# Antibody Fv mutants against a Brassiceae reverse transcriptase zinc-binding domain-containing protein

Target: MRPSLPTQPETDIIWFKGAIPRNSFTMWVANMDRLPTRARLASWGLQLNTSCCLCSAPEESRDHLFLSCDYSSEVWRLAIANLNPPRTRFCSWPELLSWIRSSSSSAPALLRKLVAQCTIYHLWKQRNNVLHNQLTQTPSMIFRLIDREIRNTITARRNRKQFQNLMAKWMH

Starting Fv, with heavy (HC) and light (LC) chains each numbered sequentially: VH: EVQLVESGGGLVQPGGSLRLSCAASGYIFSDNDLNWVRQAPGKGLEWMGWIYTYRGIKIYADSVKGRFTFSLDTSKSTAYLQMNSLRAEDTAVYYCARTYYTTLLAYWGQGTLVTVSS VL: DIQMTQSPSSLSASVGDRVTITCKASQNIYSDLAWYQQKPGKAPKALIYSASVLLSGVPYRFSGSGSGTDFTLTISSLQPEDFATYYCQQSKEFPTTFGQGTKVEIK

Here is the predicted structure of the unmutated complex.
């Protein structure tokens, strides 16, 4: 069963063939800015520490947590470098969405969608691990999790035409 | 304390080859990156590329792509820069530098001089 | 590639003067800019990242500002040890690129 049509114009980059459902769901909630970041919880009137769980900057907004945070920026730098950039990170949510839609010979759109969604999920998971369980991991450790999941996904889907060349582009 | 020590510089003729070393200490080498930056005499800084120790992911600047090769020996905590087909314009002090988040080059070695002249 | 243009190429100033160095990017780099100090015969030393964030141990007389394409390094009261060449660096895209440098001479 497909989810009901979201109000978001980004349906094609959230719900696509070969997506990892867990990562698509997290990306959908993140794109609506509906994840319970500390900034969002404070906007409801809750009296809480609003600093970023990952880097301690004063405000944990969605765009900070996923994009401008020193920690998250390092994870993106590693993930994107593996895709033969030029960019080192994304500086705004629209920049991220624009990159996901584009394609190149070294980083086709399907691979960009998989990597971006996986990165968003693992950053959110790590943020929750720090907040709830005091489990810290380095950006390098998070990138290793992303790499493993991308390789496992490509391997599991190797019989699908769109996936047949992705391992060579990811592992280059 | 993080330390980076370059070695292997010297005088070489045009068309020749040279291998530079960057010995690292004071951090976990296998989970980190390394940058190569050069500075021609009296000139500014030029980033030449980057290698990440996990999987050996590499990016080369266009000016050196195809002529220079980065490599690692993790057992010795050492990075290498193999320079081939050297030209006079490759004359420079060569630095290795380690990033601290956001591509900031926070830790630098002292540099090693490479002179390419006939 | 993103080109970084510094100005001036050199300047002379007296101890206590306010010194301003500018750096212009050929395209929007948001705040992905760092500043470095290099003394003769030494490796560069990082001062500022993300346009305005001072590294630990860097004197507070150094400050950075700007976003987009126009950036400034300011030394509020020049000291004798501030004689050096200063470089900006963009970190928005690979290849990361440096400005040409600004030589600051104490007079």
């Amino acid at each position: 069963m497909r989810p009901s049509l979201p109000t978001q114009p980004e349906t094609d980059i959230i719900w696509f063939k070969g997506a990892i459902p867990r990562n698509s769901f997290t990306m959908w909630v993140a794109n609506m800015d509906r994840l319970p970041t500390r900034a969002r919880l404070a906007s409801w009137g809750l009296q809480l520490n609003t600093s970023c769980c990952l880097c301690s900057a004063p405000e944990e907004s969605r765009d900070h947590l996923f994009l401008s945070c020193d920690y998250s920026s390092e994870v993106w730098r590693l993930a994107i470098a593996n895709l033969n950039p030029p960019r080192t990170r994304f500086c705004s949510w629209p920049e991220l969405l624009s990159w996901i839609r584009s394609s190149s010979s070294s980083a086709p759109a399907l691979l960009r969608k998989l990597v971006a969604q996986c990165t968003i999920y693992h950053l959110w998971k790590q943020r929750n691990n720090v907040l709830h369980n005091q489990l810290t991991q380095t950006p390098s450790m998070i990138f290793r999790l992303i790499d493993r999941e991308i390789r496992n996904t490509i391997t599991a889907r190797r019989n699908r035409k769109q996936f047949q060349n992705l391992m060579a582009k990811w592992m280059h | 304390e993080v330390q980076l020590v370059e070695s292997g510089g010297g005088l070489v003729q045009p068309g020749g080859s040279l291998r530079l070393s960057c010995a690292a200490s004071g951090y976990i080498f296998s989970d980190n990156d390394l940058n190569w930056v050069r500075q021609a005499p009296g000139k500014g800084l030029e980033w030449m590329g980057w290698i990440y120790t996990y999987r050996g992911i590499k990016i080369y600047a266009d000016s050196v792509k195809g002529r220079f090769t980065f490599s690692l020996d993790t057992s010795k905590s050492t990075a290498y820069l193999q320079m081939n087909s050297l030209r006079a314009e490759d004359t420079a002090v060569y630095y290795c530098a380690r990033t601290y988040y956001t591509t900031l080059l926070a830790y630098w070695g002292q540099g090693t001089l490479v002179t390419v002249s006939s | 590639d993103i080109q970084m243009t510094q100005s001036p190429s050199s300047l002379s100033a007296s101890v206590g003067d306010r010194v301003t160095i500018t750096c212009k990017a050929s395209q929007n780099i948001y705040s992905d800019l760092a500043w470095y100090q290099q003394k003769p015969g030494k490796a560069p030393k990082a001062l500022i990242y993300s346009a305005s964030v001072l590294l630990s141990g860097v004197p507070y007389r150094f400050s950075g500002s700007g976003s987009g394409t126009d950036f400034t390094l300011t030394i509020s009261s020049l000291q004798p040890e501030d004689f050096a060449t200063y470089y900006c660096q963009q970190s928005k895209e690979f290849p990361t690129t440096f400005g040409q440098g600004t030589k600051v001479e104490i007079k």

All structures and binding effects here are computed, not measured.

## 1. LC position 92

The mutant has threonine in place of LC Lys92, a CDR-L3 residue that salt-bridges target Glu95, packs against Cys91, hydrogen-bonds to Thr88 through its backbone and lies near Arg87. The predicted effect is strongly negative. No reliable pose emerges, perhaps because short, neutral threonine cannot replace the salt bridge. The starting design remains the template.

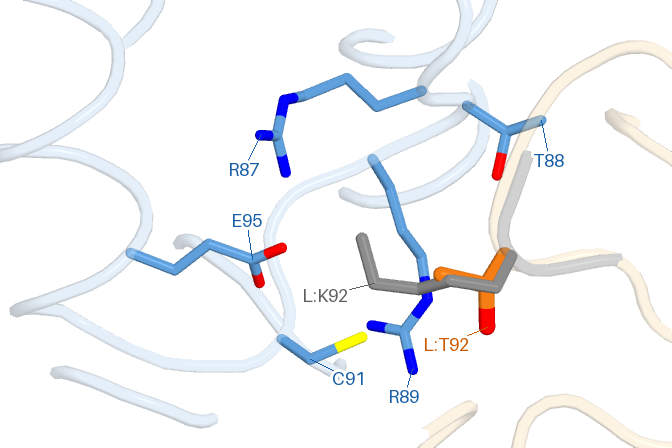
Threonine in place of LC Lys92, overlaid on the template's pose near target Thr88 and Glu95 (old side chain gray, new orange, target blue). Only one of the repeated predictions is pictured each time, with dashes for its possible hydrogen bonds; the text counts only contacts that most of the models share.

## 2. LC positions 53 and 92

Arginine goes in place of both LC Lys92, the partner of target Glu95, and LC Val53, which has no stable contact from CDR-L2. This mutant ranks better and becomes the template. LC Arg53 gains a salt bridge to target Asp70, although LC Tyr49 stops packing there. LC Arg92 keeps the Glu95 and Thr88 bonds and trades Cys91 packing for a hydrogen bond to the Arg89 backbone. Either new bond could explain the gain.

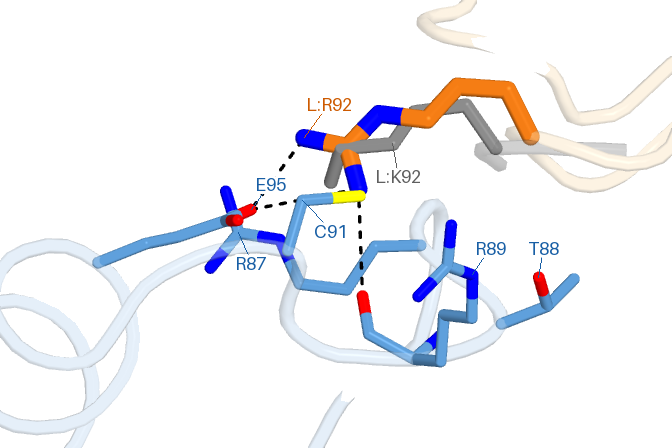
Arginine in place of LC Lys92, with target Thr88, Arg89 and Glu95.

## 3. LC position 31

Asparagine is tried in place of LC Ser31, a CDR-L1 residue without a persistent target contact. Predicted binding is about the same, so the template stays. Asn31 hydrogen-bonds to target Arg89, which may add little because LC Asp32 already pairs with it.

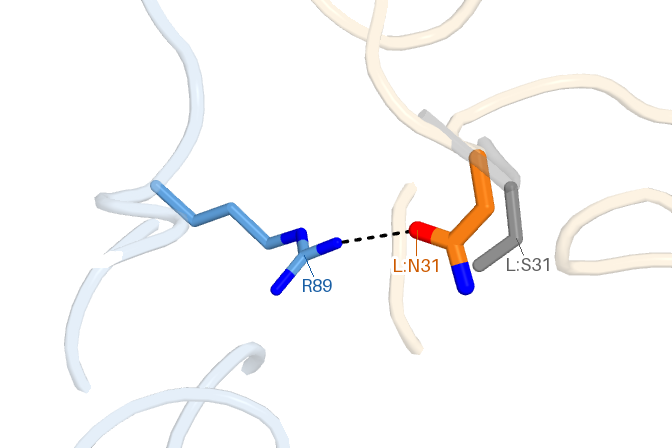
Asparagine in place of LC Ser31, with target Arg89.

## 4. HC position 101

This mutant carries arginine in place of HC Tyr101, which rests against target Asp70 from CDR-H3. The computed effect is neutral and the template is kept. Arginine packs there without forming a salt bridge, so its charge seems to go unused.

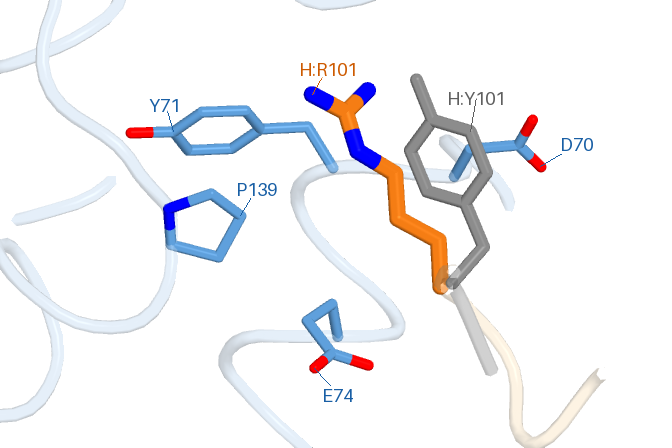
Arginine in place of HC Tyr101, with target Asp70 and Glu74.

## 5. HC position 55 and LC position 92

Histidine goes in place of HC Arg55, and tyrosine in place of LC Arg92. From CDR-H2, Arg55 salt-bridges target Asp147, hydrogen-bonds to the Trp170 backbone and touches Met171; Arg92 pairs with target Glu95. The combination is computed to be highly unfavorable and is dropped. The pose is uncertain. Removing two salt-bridging cations is a plausible cause, though their shares cannot be separated.

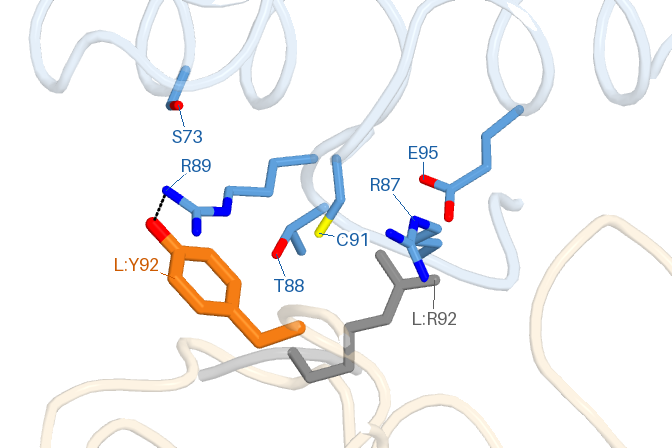
Tyrosine in place of LC Arg92, with target Arg87, Thr88 and Glu95.

## 6. HC position 55 and LC position 94

The mutations are lysine in place of HC Arg55, the partner of target Asp147, and glutamine in place of LC Phe94, which packs against target Thr88 and shares a backbone hydrogen bond with Pro86. The mutant ranks far worse and is set aside. Lys55 preserves arginine's bonds, while Gln94 keeps the backbone bond but loses Thr88. HC Trp50 also loses target Arg77, and HC Asp33 nears the like-charged Glu74. The missing ring may matter, but neither mutation is tested alone.

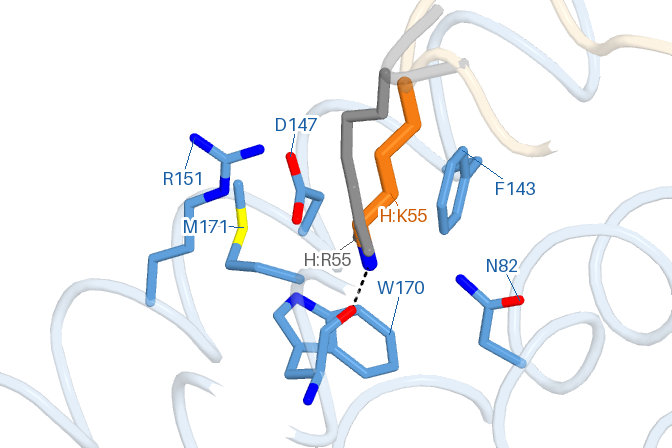
Lysine in place of HC Arg55, with target Asp147, Trp170 and Met171.

## 7. LC position 30

Here tryptophan stands in place of LC Tyr30, a CDR-L1 ring lying against target Cys91. The ranking hardly moves, and the template holds. Tryptophan makes the same contact, suggesting that a larger ring finds nothing more to grip.

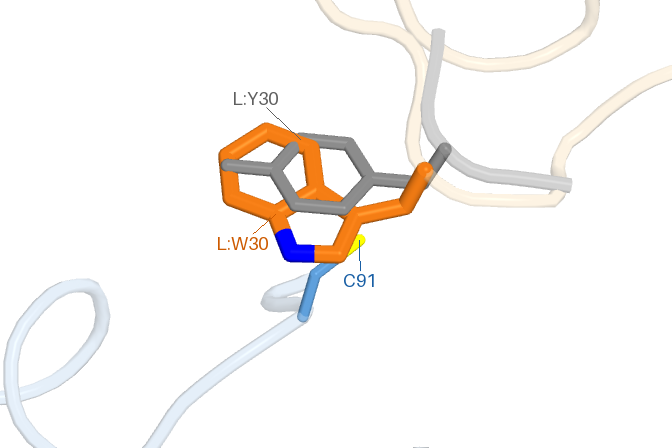
Tryptophan in place of LC Tyr30, with target Cys91.

## 8. LC position 50

Histidine goes in place of LC Ser50, which only grazes target Asp70 from CDR-L2. The mutation is predicted to diminish binding and is not kept. Histidine's contact is just as marginal, leaving the loss unexplained.

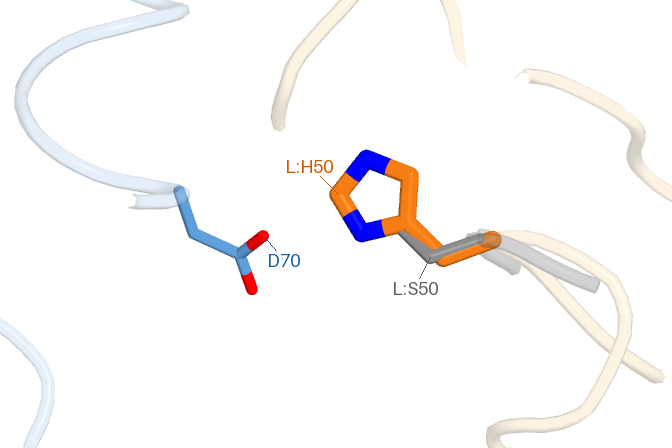
Histidine in place of LC Ser50, with target Asp70.

## 9. HC positions 30 and 52

This mutant has lysine in place of HC Ser30, whose backbone hydrogen-bonds to target Arg144, and tryptophan in place of HC Tyr52, which bonds to target Ser140 and packs against Leu78 and Phe143. The predicted effect is negative, so the template stands. Both hydrogen bonds disappear, and Lys30 puts positive charge beside Arg144. Trp52 adds contacts with Ala81 and Asn82, but HC Trp50, Tyr54 and Arg55 each lose one. Repulsion, a disturbed CDR-H2 or both could be responsible.

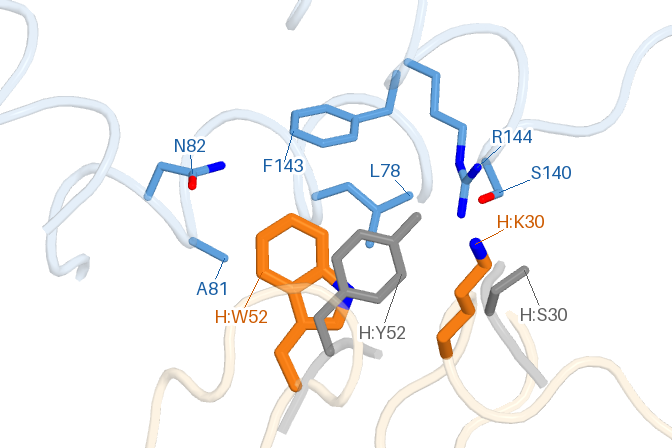
Tryptophan in place of HC Tyr52 and lysine in place of HC Ser30, with target Ser140, Phe143 and Arg144.

## 10. HC position 55

The sole mutation is tyrosine in place of HC Arg55, which engages target Asp147, Trp170 and Met171. It is predicted to diminish binding sharply and is discarded. No dependable pose is found, probably because a neutral ring cannot reproduce arginine's charge pairing and reach.

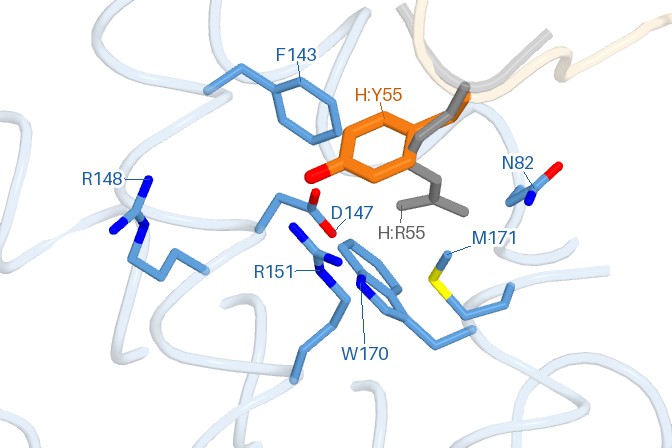
Tyrosine in place of HC Arg55, overlaid on the template's pose near target Asp147, Trp170 and Met171.

## 11. LC position 94

Tyrosine goes in place of LC Phe94, the CDR-L3 contact for target Pro86 and Thr88. The mutation is computed to be favorable, and this mutant is the new template. Both contacts persist, while HC Asp33 comes near target Glu74. The added hydroxyl has no evident partner, so the contacts do not explain the gain.

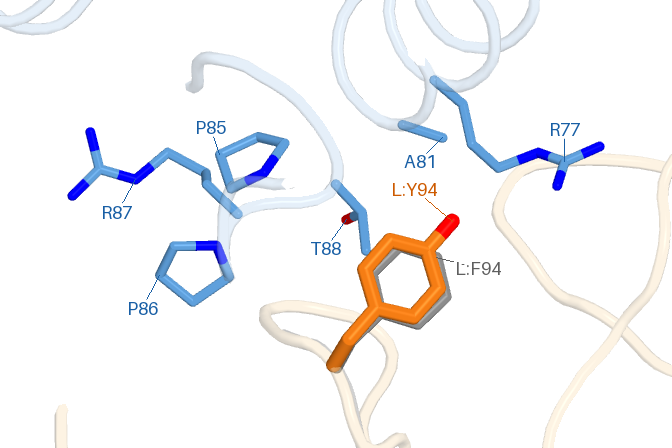
Tyrosine in place of LC Phe94, with target Pro86 and Thr88.

## 12. HC position 55 and LC position 92

The current template receives histidine in place of HC Arg55 and tyrosine in place of LC Arg92, the partners of target Asp147 and Glu95. The mutant ranks far worse and is not adopted. In a shifted pose, His55 touches only target Phe143, while Tyr92 hydrogen-bonds to Arg87 and Glu95. These contacts apparently cannot make up for two lost salt bridges.

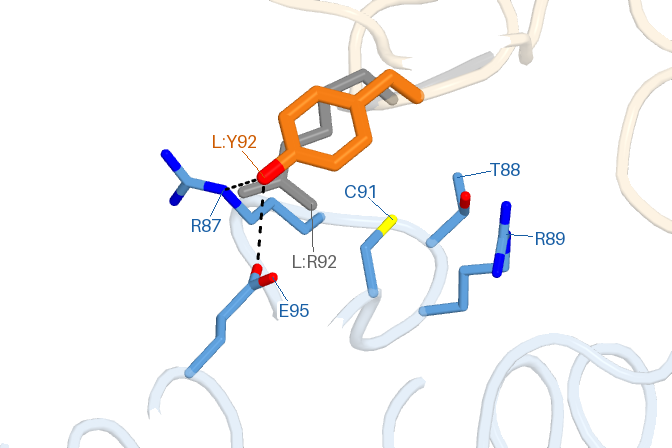
Tyrosine in place of LC Arg92, with target Arg87, Cys91 and Glu95.

## 13. HC positions 33 and 101

Asparagine goes in place of both HC Asp33, which salt-bridges target Arg77 near Glu74, and HC Tyr101, which touches target Asp70. The predicted effect is severely negative, leaving the template unchanged. The pose is unreliable. Since position 101 tolerates arginine, losing the Arg77 bridge is the likelier cause, though this is not isolated.

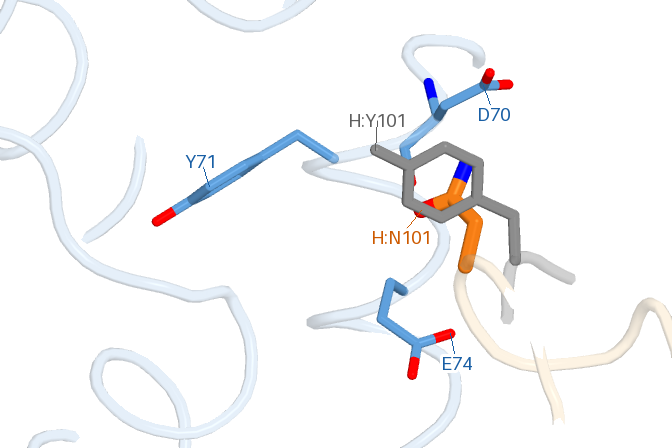
Asparagine in place of HC Tyr101, overlaid on the template's pose near target Asp70 and Glu74.

## 14. HC position 57

Leucine is tried in place of HC Ile57, which packs from CDR-H2 against target Ala81, Asn82 and Phe143. The mutant ranks level with the template, which stays. Only the Asn82 contact survives, suggesting that the others contribute little.

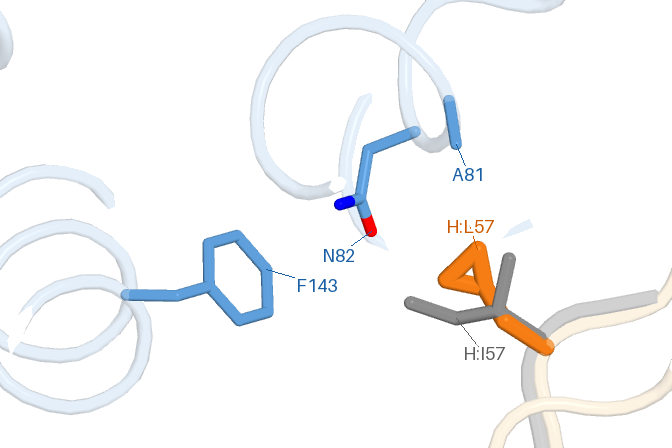
Leucine in place of HC Ile57, with target Ala81, Asn82 and Phe143.

## 15. HC position 101

This mutant has leucine in place of HC Tyr101, the ring against target Asp70. Predicted binding is essentially unchanged, and tyrosine is retained. Leucine also packs there, so the contact seems not to need an aromatic group.

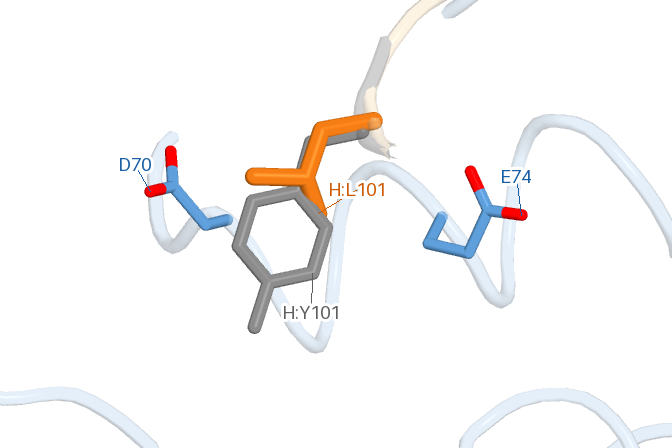
Leucine in place of HC Tyr101, with target Asp70 and Glu74.

## 16. HC position 55 and LC position 32

Tyrosine goes in place of HC Arg55, and alanine in place of LC Asp32; the originals salt-bridge target Asp147 and Arg89, respectively. The pair is computed to be very unfavorable and is dropped. No trustworthy pose results. Tyr55 alone already does this, so the cost of Ala32 is unknown.

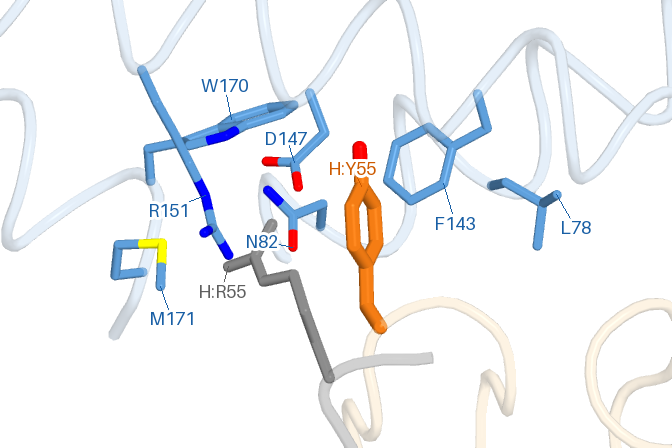
Tyrosine in place of HC Arg55, overlaid on the template's pose near target Phe143, Asp147 and Trp170.

## 17. HC position 101 and LC position 30

The mutations are leucine in place of HC Tyr101 and phenylalanine in place of LC Tyr30, which touch target Asp70 and Cys91, respectively. The computed effect is neutral, and the template remains. Both contacts persist, implying that neither hydroxyl is needed.

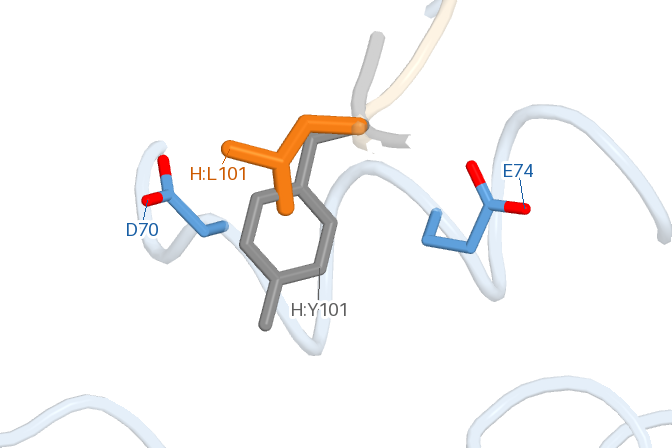
Leucine in place of HC Tyr101, with target Asp70 and Glu74.

## The resulting design and what the predictions favor

Mutant 11 is the overall best. It carries LC Arg53, Arg92 and Tyr94, ranks better than the start and has a confidently modelled interface.

Final sequence: VH: EVQLVESGGGLVQPGGSLRLSCAASGYIFSDNDLNWVRQAPGKGLEWMGWIYTYRGIKIYADSVKGRFTFSLDTSKSTAYLQMNSLRAEDTAVYYCARTYYTTLLAYWGQGTLVTVSS VL: DIQMTQSPSSLSASVGDRVTITCKASQNIYSDLAWYQQKPGKAPKALIYSASRLLSGVPYRFSGSGSGTDFTLTISSLQPEDFATYYCQQSREYPTTFGQGTKVEIK

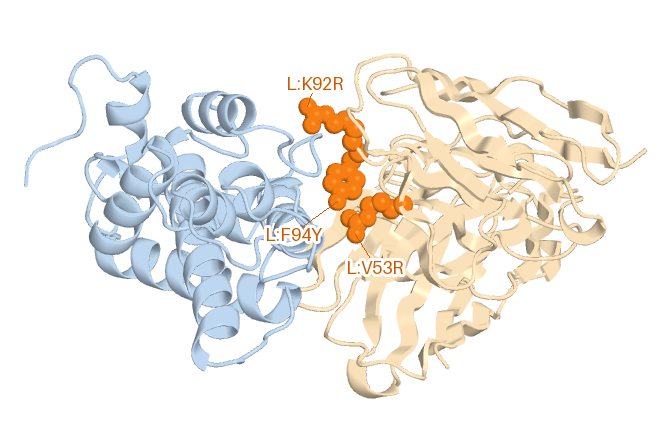
The final complex, with the target pale blue, the binder pale orange and mutated side chains as orange spheres.

The predictions favor long cations facing the target's acids: arginine at HC 55 for Asp147, and arginine or lysine at LC 92 for Glu95. LC Arg53 reaches Asp70, though its benefit is seen only together with LC Arg92. Acids at HC 31, HC 33 and LC 32 pair with target Arg144, Arg77 and Arg89, but none is tested alone.

Aromatic residues supply much of the packing, with HC Tyr52 and Tyr54 against target Phe143, and LC 94, preferably tyrosine, against Thr88. HC 101, HC 57, LC 30 and LC 31 tolerate some variation without predicted gain.

The predictions argue against any replacement tried for HC Arg55, threonine at LC 92 and histidine at LC 50. LC Tyr92, LC Gln94, HC Lys30 with Trp52, and HC Asn33 with Asn101 also warrant caution, though the evidence against them comes only from double mutants.